Client: The target is a DUF413 domain-containing protein from unclassified Psychrosphaera: MINDIRKQRTRFYDDLNFPEGFRRCGLFTVLEAEFLTQNGQLLKALAECAIEPILDEEREFVDAIVNGATSTQLSVKVWRKYQLAIEHRRAKRFFMSAHCGNGQIAINT

The starting nanobody, numbered sequentially along its chain, is: QVQLQESGGGLVQAGGSLRLSCAASGSLSGSYSMGWYRQAPGKQREFVAISTSLGIRTAGSVKGRFTISRDNAKNTVYLQMNSLEPEDTAVYYCNVFLNLRDYWGQGTQVTVSA

In silico complex, binder last:
């Protein structure tokens, strides 16, 4: 199990999309939320192609998330769940136009 | 690495209809949303319609006249535009939200003459 930078001590948070945190948002199990917190910085960097994968599990992750390959890895499951959750929350804010006052979706805000 | 190609724009008389298409290609995976925005000269880009995992929404200004639909097998979104008015004249842009990023097409011109 390689855990270099990968520096799993750098915790992953997304206060914009999940102000209540991953554990209290009702979408992740406790284990999934902890996995995402511990690994999300690495997963984000891989998904954005900001770093090259160096392990077979990292290459499988990139292939699944970027290229659509089939994978049963926990990292792929959790990251897809995170992506779907963000798309859902963005969609909700889009339909709650009272904050915007003009019917536009505040993408990235 | 998503590429978007809009089509179906053109010149039409008021009261007429057009169907816009946007085909997405490249590295598609996971859940995504697709939609349409438009921009008239000198105006800000405005929302027209979107298809999301939670459903479809259409801007109030075009509700009842414009209908969005989606063919997931072809990764294509459509905008059926009926009862067109001169104020619908704009460049129509396809948008995809995928992998936590927004992708935009080059746009297709729709011109509605009186």
């Amino acid at each position: 199990m390689i855990n270099d930078i990968r520096k799993q001590r750098t915790r992953f948070y997304d206060d914009l999309n999940f102000p209540e945190g991953f554990r209290r948002c009702g979408l992740f199990t406790v284990l999934e939320a902890e996995f995402l917190t511990q690994n999300g910085q690495l997963l984000k960097a891989l998904a954005e192609c900001a770093i090259e994968p160096i392990l077979d599990e990292e290459r499988e992750f990139v292939d699944a998330i970027v290229n659509g390959a089939t994978s049963t890895q926990l990292s792929v499951k959790v990251w897809r769940k995170y992506q779907l959750a963000i798309e859902h929350r963005r969609a909700k804010r889009f339909f709650m136009s009272a904050h915007c006052g003009n019917g536009q979706i505040a993408i990235n805000t | 690495q998503v590429q978007l190609q809009e089509s179906g724009g053109g010149l039409v008389q008021a009261g007429g209809s057009l169907r816009l298409s946007c085909a997405a290609s490249g590295s598609l995976s996971g859940s995504y949303s697709m939609g349409w925005y438009r921009q008239a000269p000198g105006k800000q880009r405005e929302f027209v319609a979107i298809s999301t995992s939670l459903g479809i929404r259409t801007a109030g200004s075009v509700k009842g006249r414009f209908t969005i639909s989606r063919d997931n097998a072809k990764n294509t979104v459509y905008l059926q535009m009926n009862s067109l008015e001169p104020e619908d004249t704009a460049v129509y842009y396809c948008n995809v939200f995928l992998n936590l990023r927004d992708y935009w097409g080059q746009g297709t011109q729709v011109t509605v003459s009186a």

Consultant: None of these binders has been made or tested, so every structure and binding effect is a prediction.

Client: Is T52I+R101N better, worse or a tie?

Consultant: Far worse, by prediction, with no reliable pose. Binder Thr52 in CDR2 originally rests against target Ala91, while Arg101 in CDR3 has no steady partner. Isoleucine may crowd that spot, but the two edits can't be separated.

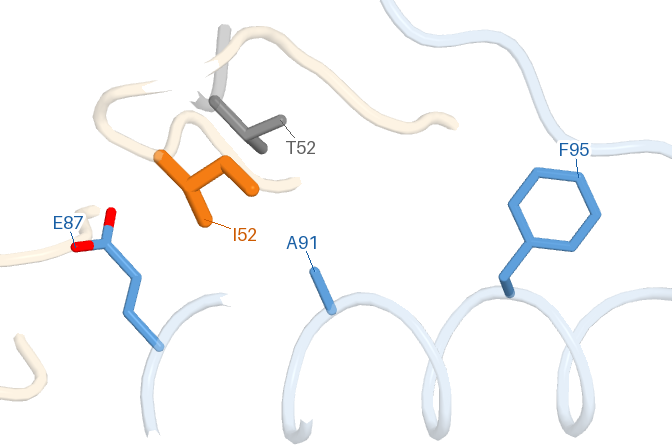
T52I near target Glu87, Ala91 and Phe95, with the old side chain gray, the new one orange and target residues blue. Here and below, any dashes link polar atoms that lie close in one sampled model; only those that persist from model to model count as bonds in the text.

Client: How does S27G+S33A+T52E+L100N bind compared with the current lead, our starting design?

Consultant: Much more weakly, the predictions say, and its placement is uncertain. Binder Leu100 normally lies against target Tyr82, Gln83 and Ile86, a largely nonpolar patch that asparagine may suit poorly. The lead's contacts from Ser27 to target Asn67 and Thr52 to Ala91 are also at stake.

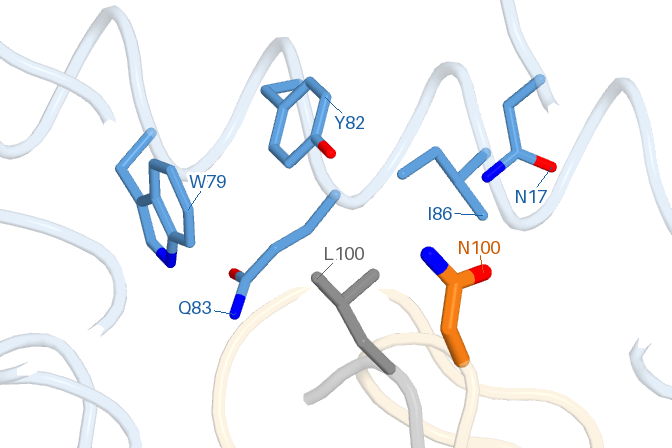
L100N laid onto the earlier pose, near target Tyr82, Gln83 and Ile86.

Client: Is S29T+F97L likely to hurt?

Consultant: Yes, badly: no dependable complex is predicted. In the lead, binder Ser29 hydrogen-bonds to the backbone of target Ile65, and Phe97 lies across target Ile86, Glu87 and Arg90. Leucine may cover that helix face less well than a flat ring.

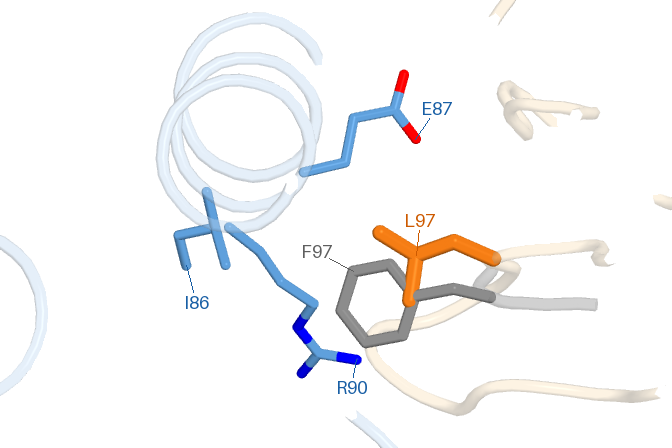
F97L beside target Ile86, Glu87 and Arg90.

Client: What is the outcome of S33Y+T52K+S53Q+F97W?

Consultant: Severely impaired binding is predicted, without a credible pose. All four side chains grow, including binder Ser53, which hydrogen-bonds to target Glu87 and His88 in the lead. Crowding is plausible, though no single edit can be blamed.

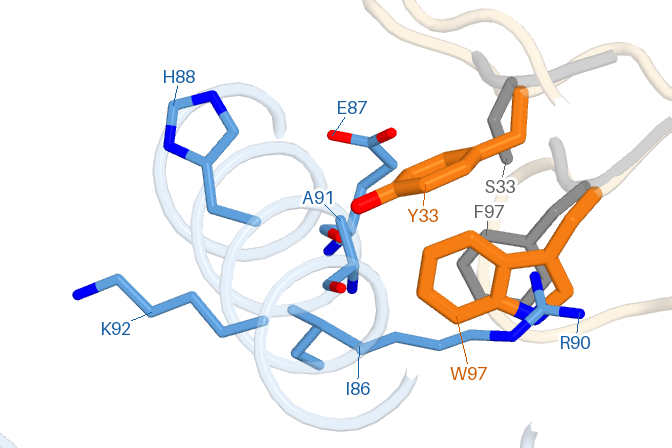
F97W and S33Y laid onto the earlier pose, near target Ile86, Glu87, Arg90 and Ala91.

Client: Better, worse or a tie for G30L+T58Y?

Consultant: Better, as modelled, so it becomes the current lead. Binder Gly30 in CDR1 has no steady contact, whereas leucine reaches target Val66, Gly68 and Arg80. The pose shifts, bringing binder Tyr32 against target Leu84 and Glu87. Position 58 has no steady partner either way, so the added nonpolar surface at 30 is the likelier cause, though it isn't isolated.

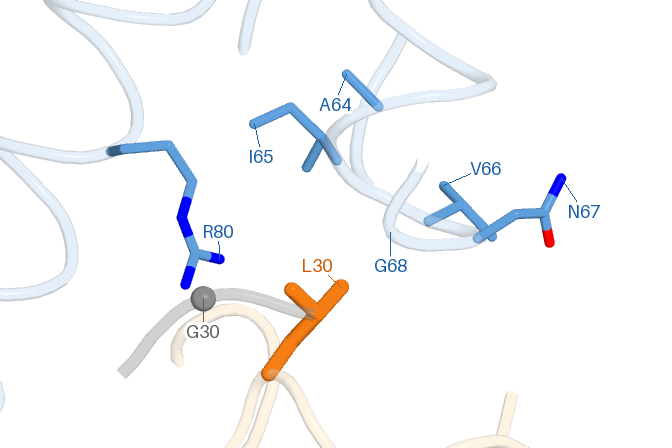
G30L beside target Val66, Gly68 and Arg80.

Client: How does L30F+I50M+S53T+L100F compare with that lead?

Consultant: It is expected to bind far more weakly and finds no convincing pose. Binder Leu30 and Leu100 already fit against the target, as does Ile50 against target Phe94. The replacements stay hydrophobic, so shape may be the problem, though the serine bonding to target Glu87 changes too.

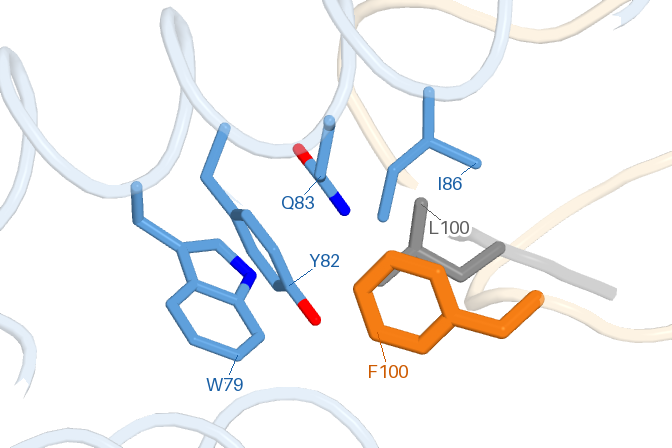
L100F beside target Tyr82, Gln83 and Ile86.

Client: Would S53G+L54P harm the interaction?

Consultant: Yes, the predicted harm is large, and no pose is trustworthy. Glycine removes the hydroxyl that binder Ser53 offers target Glu87. Proline replaces Leu54, which touches target His88, Ala91, Lys92 and Phe95. Together they may also distort CDR2.

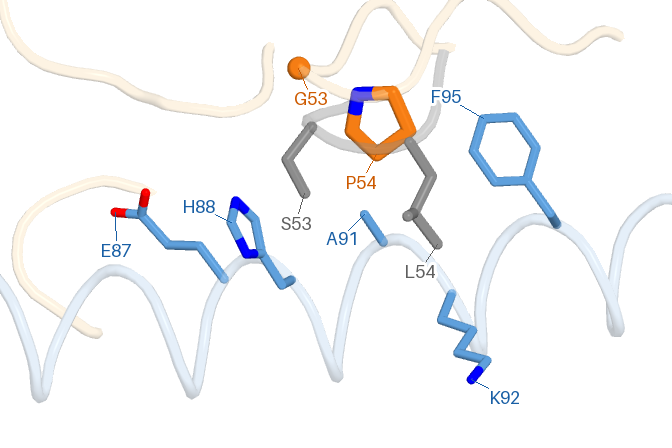
L54P and S53G near target Glu87, His88, Ala91, Lys92 and Phe95.

Client: How would you characterise Y32F+S53N+L54H+N99R?

Consultant: Greatly impaired predicted binding, in a shifted pose. Binder Asn53 loses the bonds to target Glu87, and His54 keeps only His88 of leucine's four partners, adding a hydrogen bond there. Binder Phe32 trades target Leu84 for Ala91, while Arg99 gives up the bond to Gln83 for packing on Ile65 and Val66. Binder Thr52 also leaves Ala91, so CDR2's grip appears loosened.

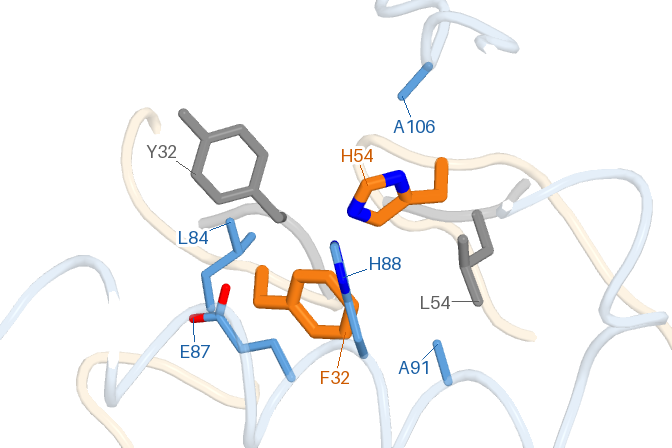
L54H and Y32F, with the old binder laid onto the new pose, near target Leu84, Glu87, His88 and Ala91.

Client: How do you rate L30M+T52M+R57T+D102Q?

Consultant: Far worse in the predictions, which can't place it reliably. Glutamine can't keep binder Asp102's salt bridge to target Arg90, and threonine probably lacks Arg57's reach to target Phe94 and Phe95. Either could matter, as could the two methionines.

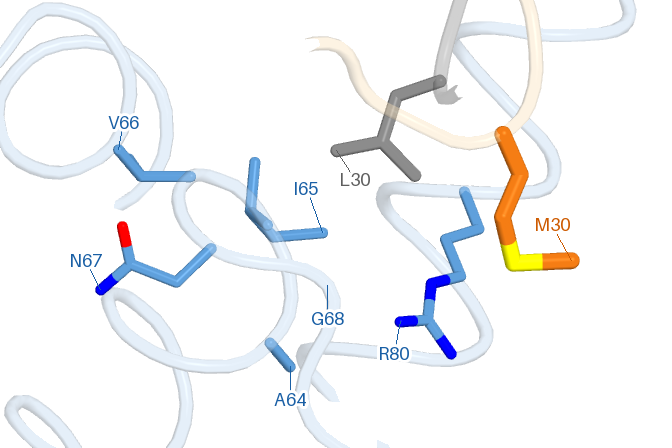
L30M near target Val66, Gly68 and Arg80.

Client: How does S33Y+S53T bind relative to the current lead?

Consultant: About equally, by prediction, so neither edit is kept from this candidate. Binder Tyr33 extends serine's contact with target Glu87 to Arg90 and Ala91, and Tyr32 swaps packing on Glu87 for a backbone hydrogen bond. But Thr53 loses its bonds to Glu87 and only grazes target His88. Gains and losses may cancel.

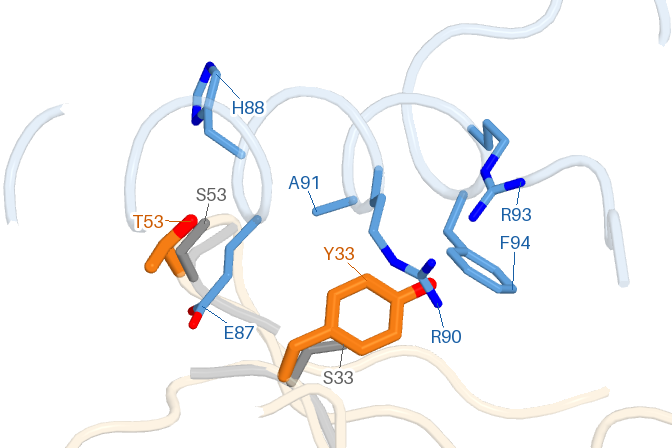
S33Y and S53T near target Glu87, His88, Arg90 and Ala91.

Client: Is L28I+S33Y+S53T+R57K likely to hurt?

Consultant: No, it is predicted to help, and all four edits enter the current lead. Binder Tyr33 covers target Arg90 and Ala91, while Thr53 bonds to His88 instead of Glu87. Binder Lys57 loses arginine's bond to the backbone of target Phe94, but stays against Phe94 and Phe95 and adds Ala98. Binder Leu30 gains target Ile65, and Tyr32 again makes the backbone bond to Glu87.

Since S33Y+S53T alone ties, L28I, R57K or both seem to tip the balance. Position 28 has no steady contact, which points tentatively to lysine.

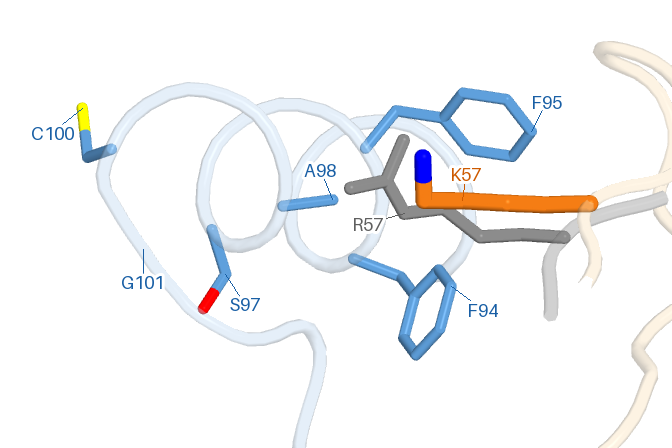
R57K beside target Phe94, Phe95 and Ala98.

Client: What does S27N+L30N+Y33L+F97W do?

Consultant: It impairs predicted binding. Binder Asn30 holds target Arg80 but drops Ile65 and Gly68, Leu33 trades Ala91 for Glu87, and Trp97 loses Ile86. Position 27 still just brushes target Asn67. The binder's Thr53 bond to His88 and Lys57 contact with Ala98 also go. Reduced nonpolar packing is a likely contributor.

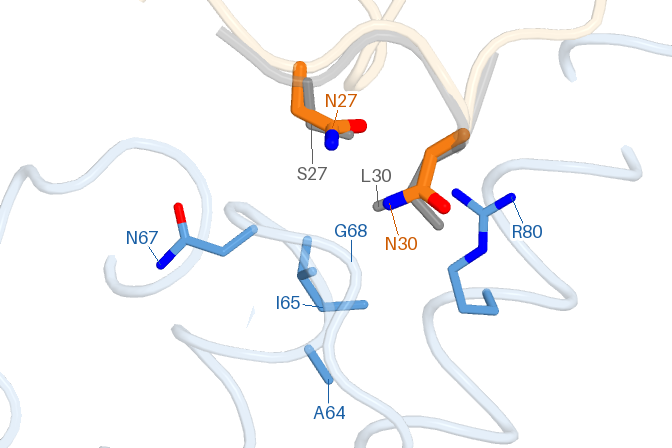
L30N and S27N near target Ile65, Asn67, Gly68 and Arg80.

Client: Is I50F+F97I better, worse or level?

Consultant: Much worse, as computed, with no settled pose. A ring at binder position 50 may crowd target Phe94, while isoleucine at 97 may fail to span target Ile86, Glu87 and Arg90. Exchanging these hydrophobic side chains preserves composition, but apparently not fit.

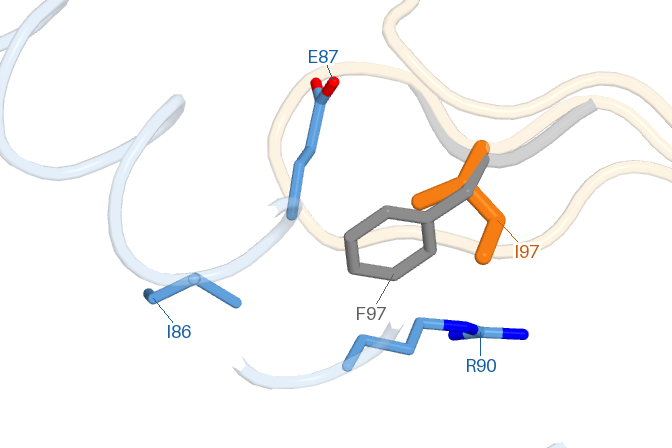
F97I laid onto the earlier pose, beside target Ile86, Glu87 and Arg90.

Client: How does Y32K+F97W compare with the current lead?

Consultant: Its modelled binding is far weaker. Binder Lys32 touches target Glu87, but loses tyrosine's backbone bond there and its packing on Leu84. Trp97 again misses target Ile86, and binder Leu30 lets go of Ile65 and Arg80. A new contact from binder Tyr33 to target Phe94 evidently doesn't compensate.

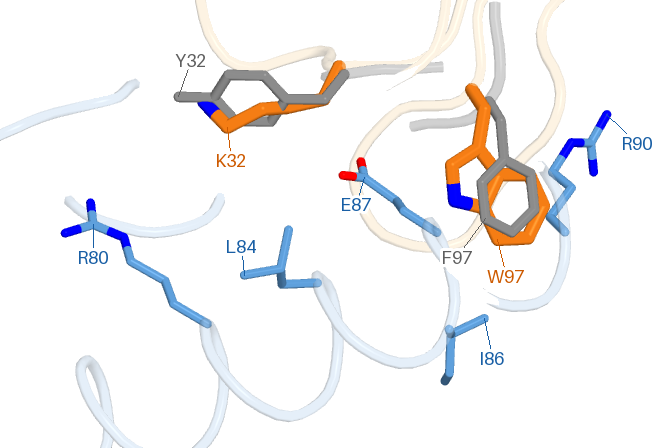
F97W and Y32K near target Leu84, Ile86, Glu87 and Arg90.

Client: Would Y32H+F97Y hurt?

Consultant: No, predicted binding stays about the same, and the lead stands. Binder His32 keeps target Leu84 and the backbone bond to Glu87, while Tyr97 keeps Ile86, Glu87 and Arg90. Rings of similar size seem acceptable at both sites. Added packing from binder Thr53 to target His88 and Asn99 to Ala47 brings no clear gain.

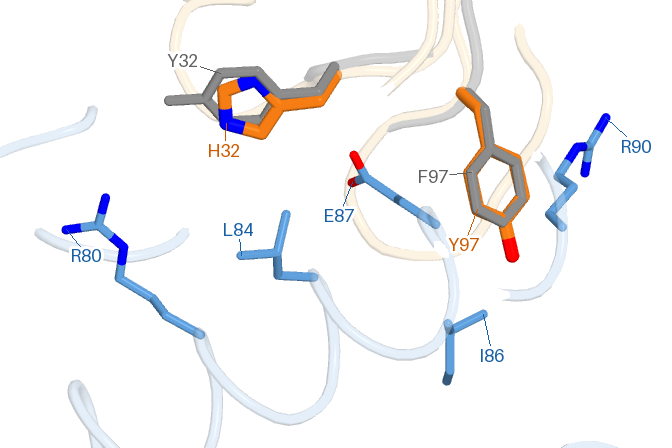
F97Y and Y32H near target Leu84, Ile86, Glu87 and Arg90.

Client: What is the effect of S31P+Y32D+Y33W+L100S?

Consultant: Predicted binding is heavily impaired, and the pose moves. Binder Asp32 puts a negative charge near target Glu87, probably repelling it, and Pro31 loses serine's faint touch there. Ser100 hydrogen-bonds to target Gln83 but abandons Tyr82 and Ile86. Trp33 adds target Phe94, yet binder Leu30 loses Ile65, Gly68 and its backbone bond to Arg80.

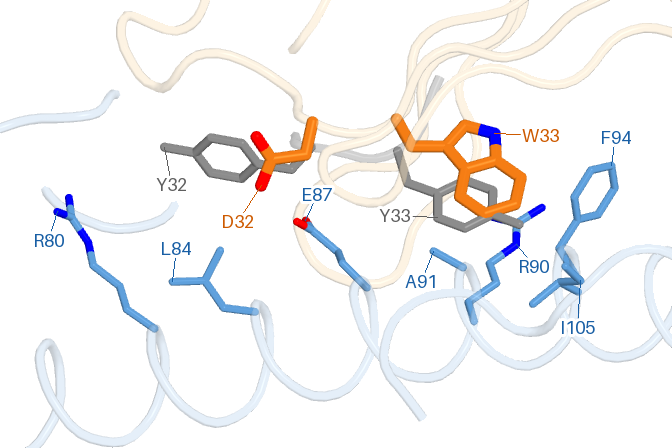
Y33W and Y32D near target Leu84, Glu87, Arg90, Ala91 and Phe94.

Client: Better, worse or a tie for I50W+T52L?

Consultant: Far worse, by prediction, and no reliable pose emerges. In the lead, binder Ile50 meets target Phe94, and Thr52 meets Ala91 and Phe95. Both replacements are larger and may hold CDR2 off this helix.

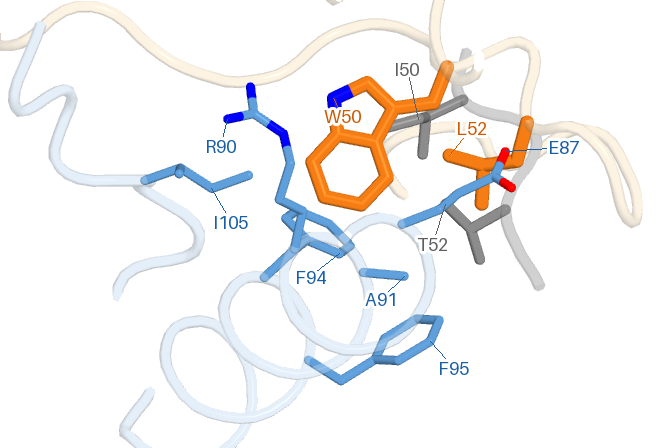
I50W and T52L near target Ala91, Phe94 and Phe95.

Client: Which design comes out best overall?

Consultant: The one carrying L28I+G30L+S33Y+S53T+R57K+T58Y. It is predicted to bind far better than the start, with moderate confidence in its interface. Its sequence is: QVQLQESGGGLVQAGGSLRLSCAASGSISLSYYMGWYRQAPGKQREFVAISTTLGIKYAGSVKGRFTISRDNAKNTVYLQMNSLEPEDTAVYYCNVFLNLRDYWGQGTQVTVSA

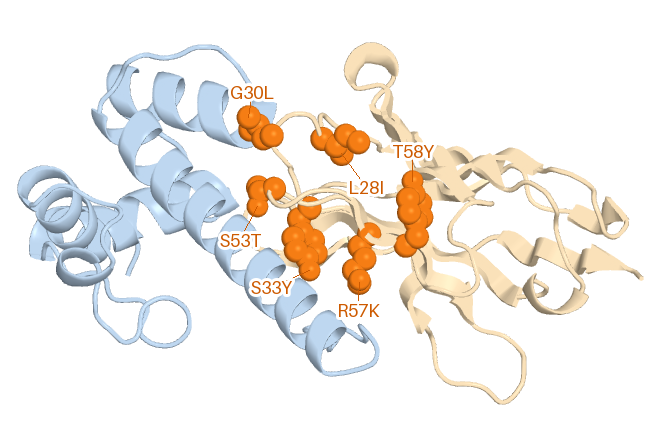
The final complex, with the target pale blue, the binder pale orange and side chains that differ from the start as orange spheres.

Client: So what does this target want from a binder?

Consultant: The predictions favor closely fitted, mostly nonpolar coverage of the target helix from Tyr82 to Ala98. In CDR1, they favor leucine at binder position 30 against target Ile65, Gly68 and Arg80, and tyrosine or histidine at 32 by Leu84 and Glu87. Tyrosine at 33 fits over Arg90 and Ala91.

Around target His88 to Ala98, they favor the binder's framework Phe47, Ile50, compact Thr52, a small hydroxyl side chain at 53, Leu54 and a long one, preferably lysine, at 57. In CDR3, they favor phenylalanine or tyrosine at 97 and Leu100 against target Ile86, with Asn99 bonding to Gln83 and Asp102 pairing with Arg90.

They disfavor extra bulk at binder positions 50 and 52, charge at 32, tryptophan or aliphatic residues at 97, and polar replacements at 30, 54 or 100. Each of those comes with other edits, so these warnings remain inferences.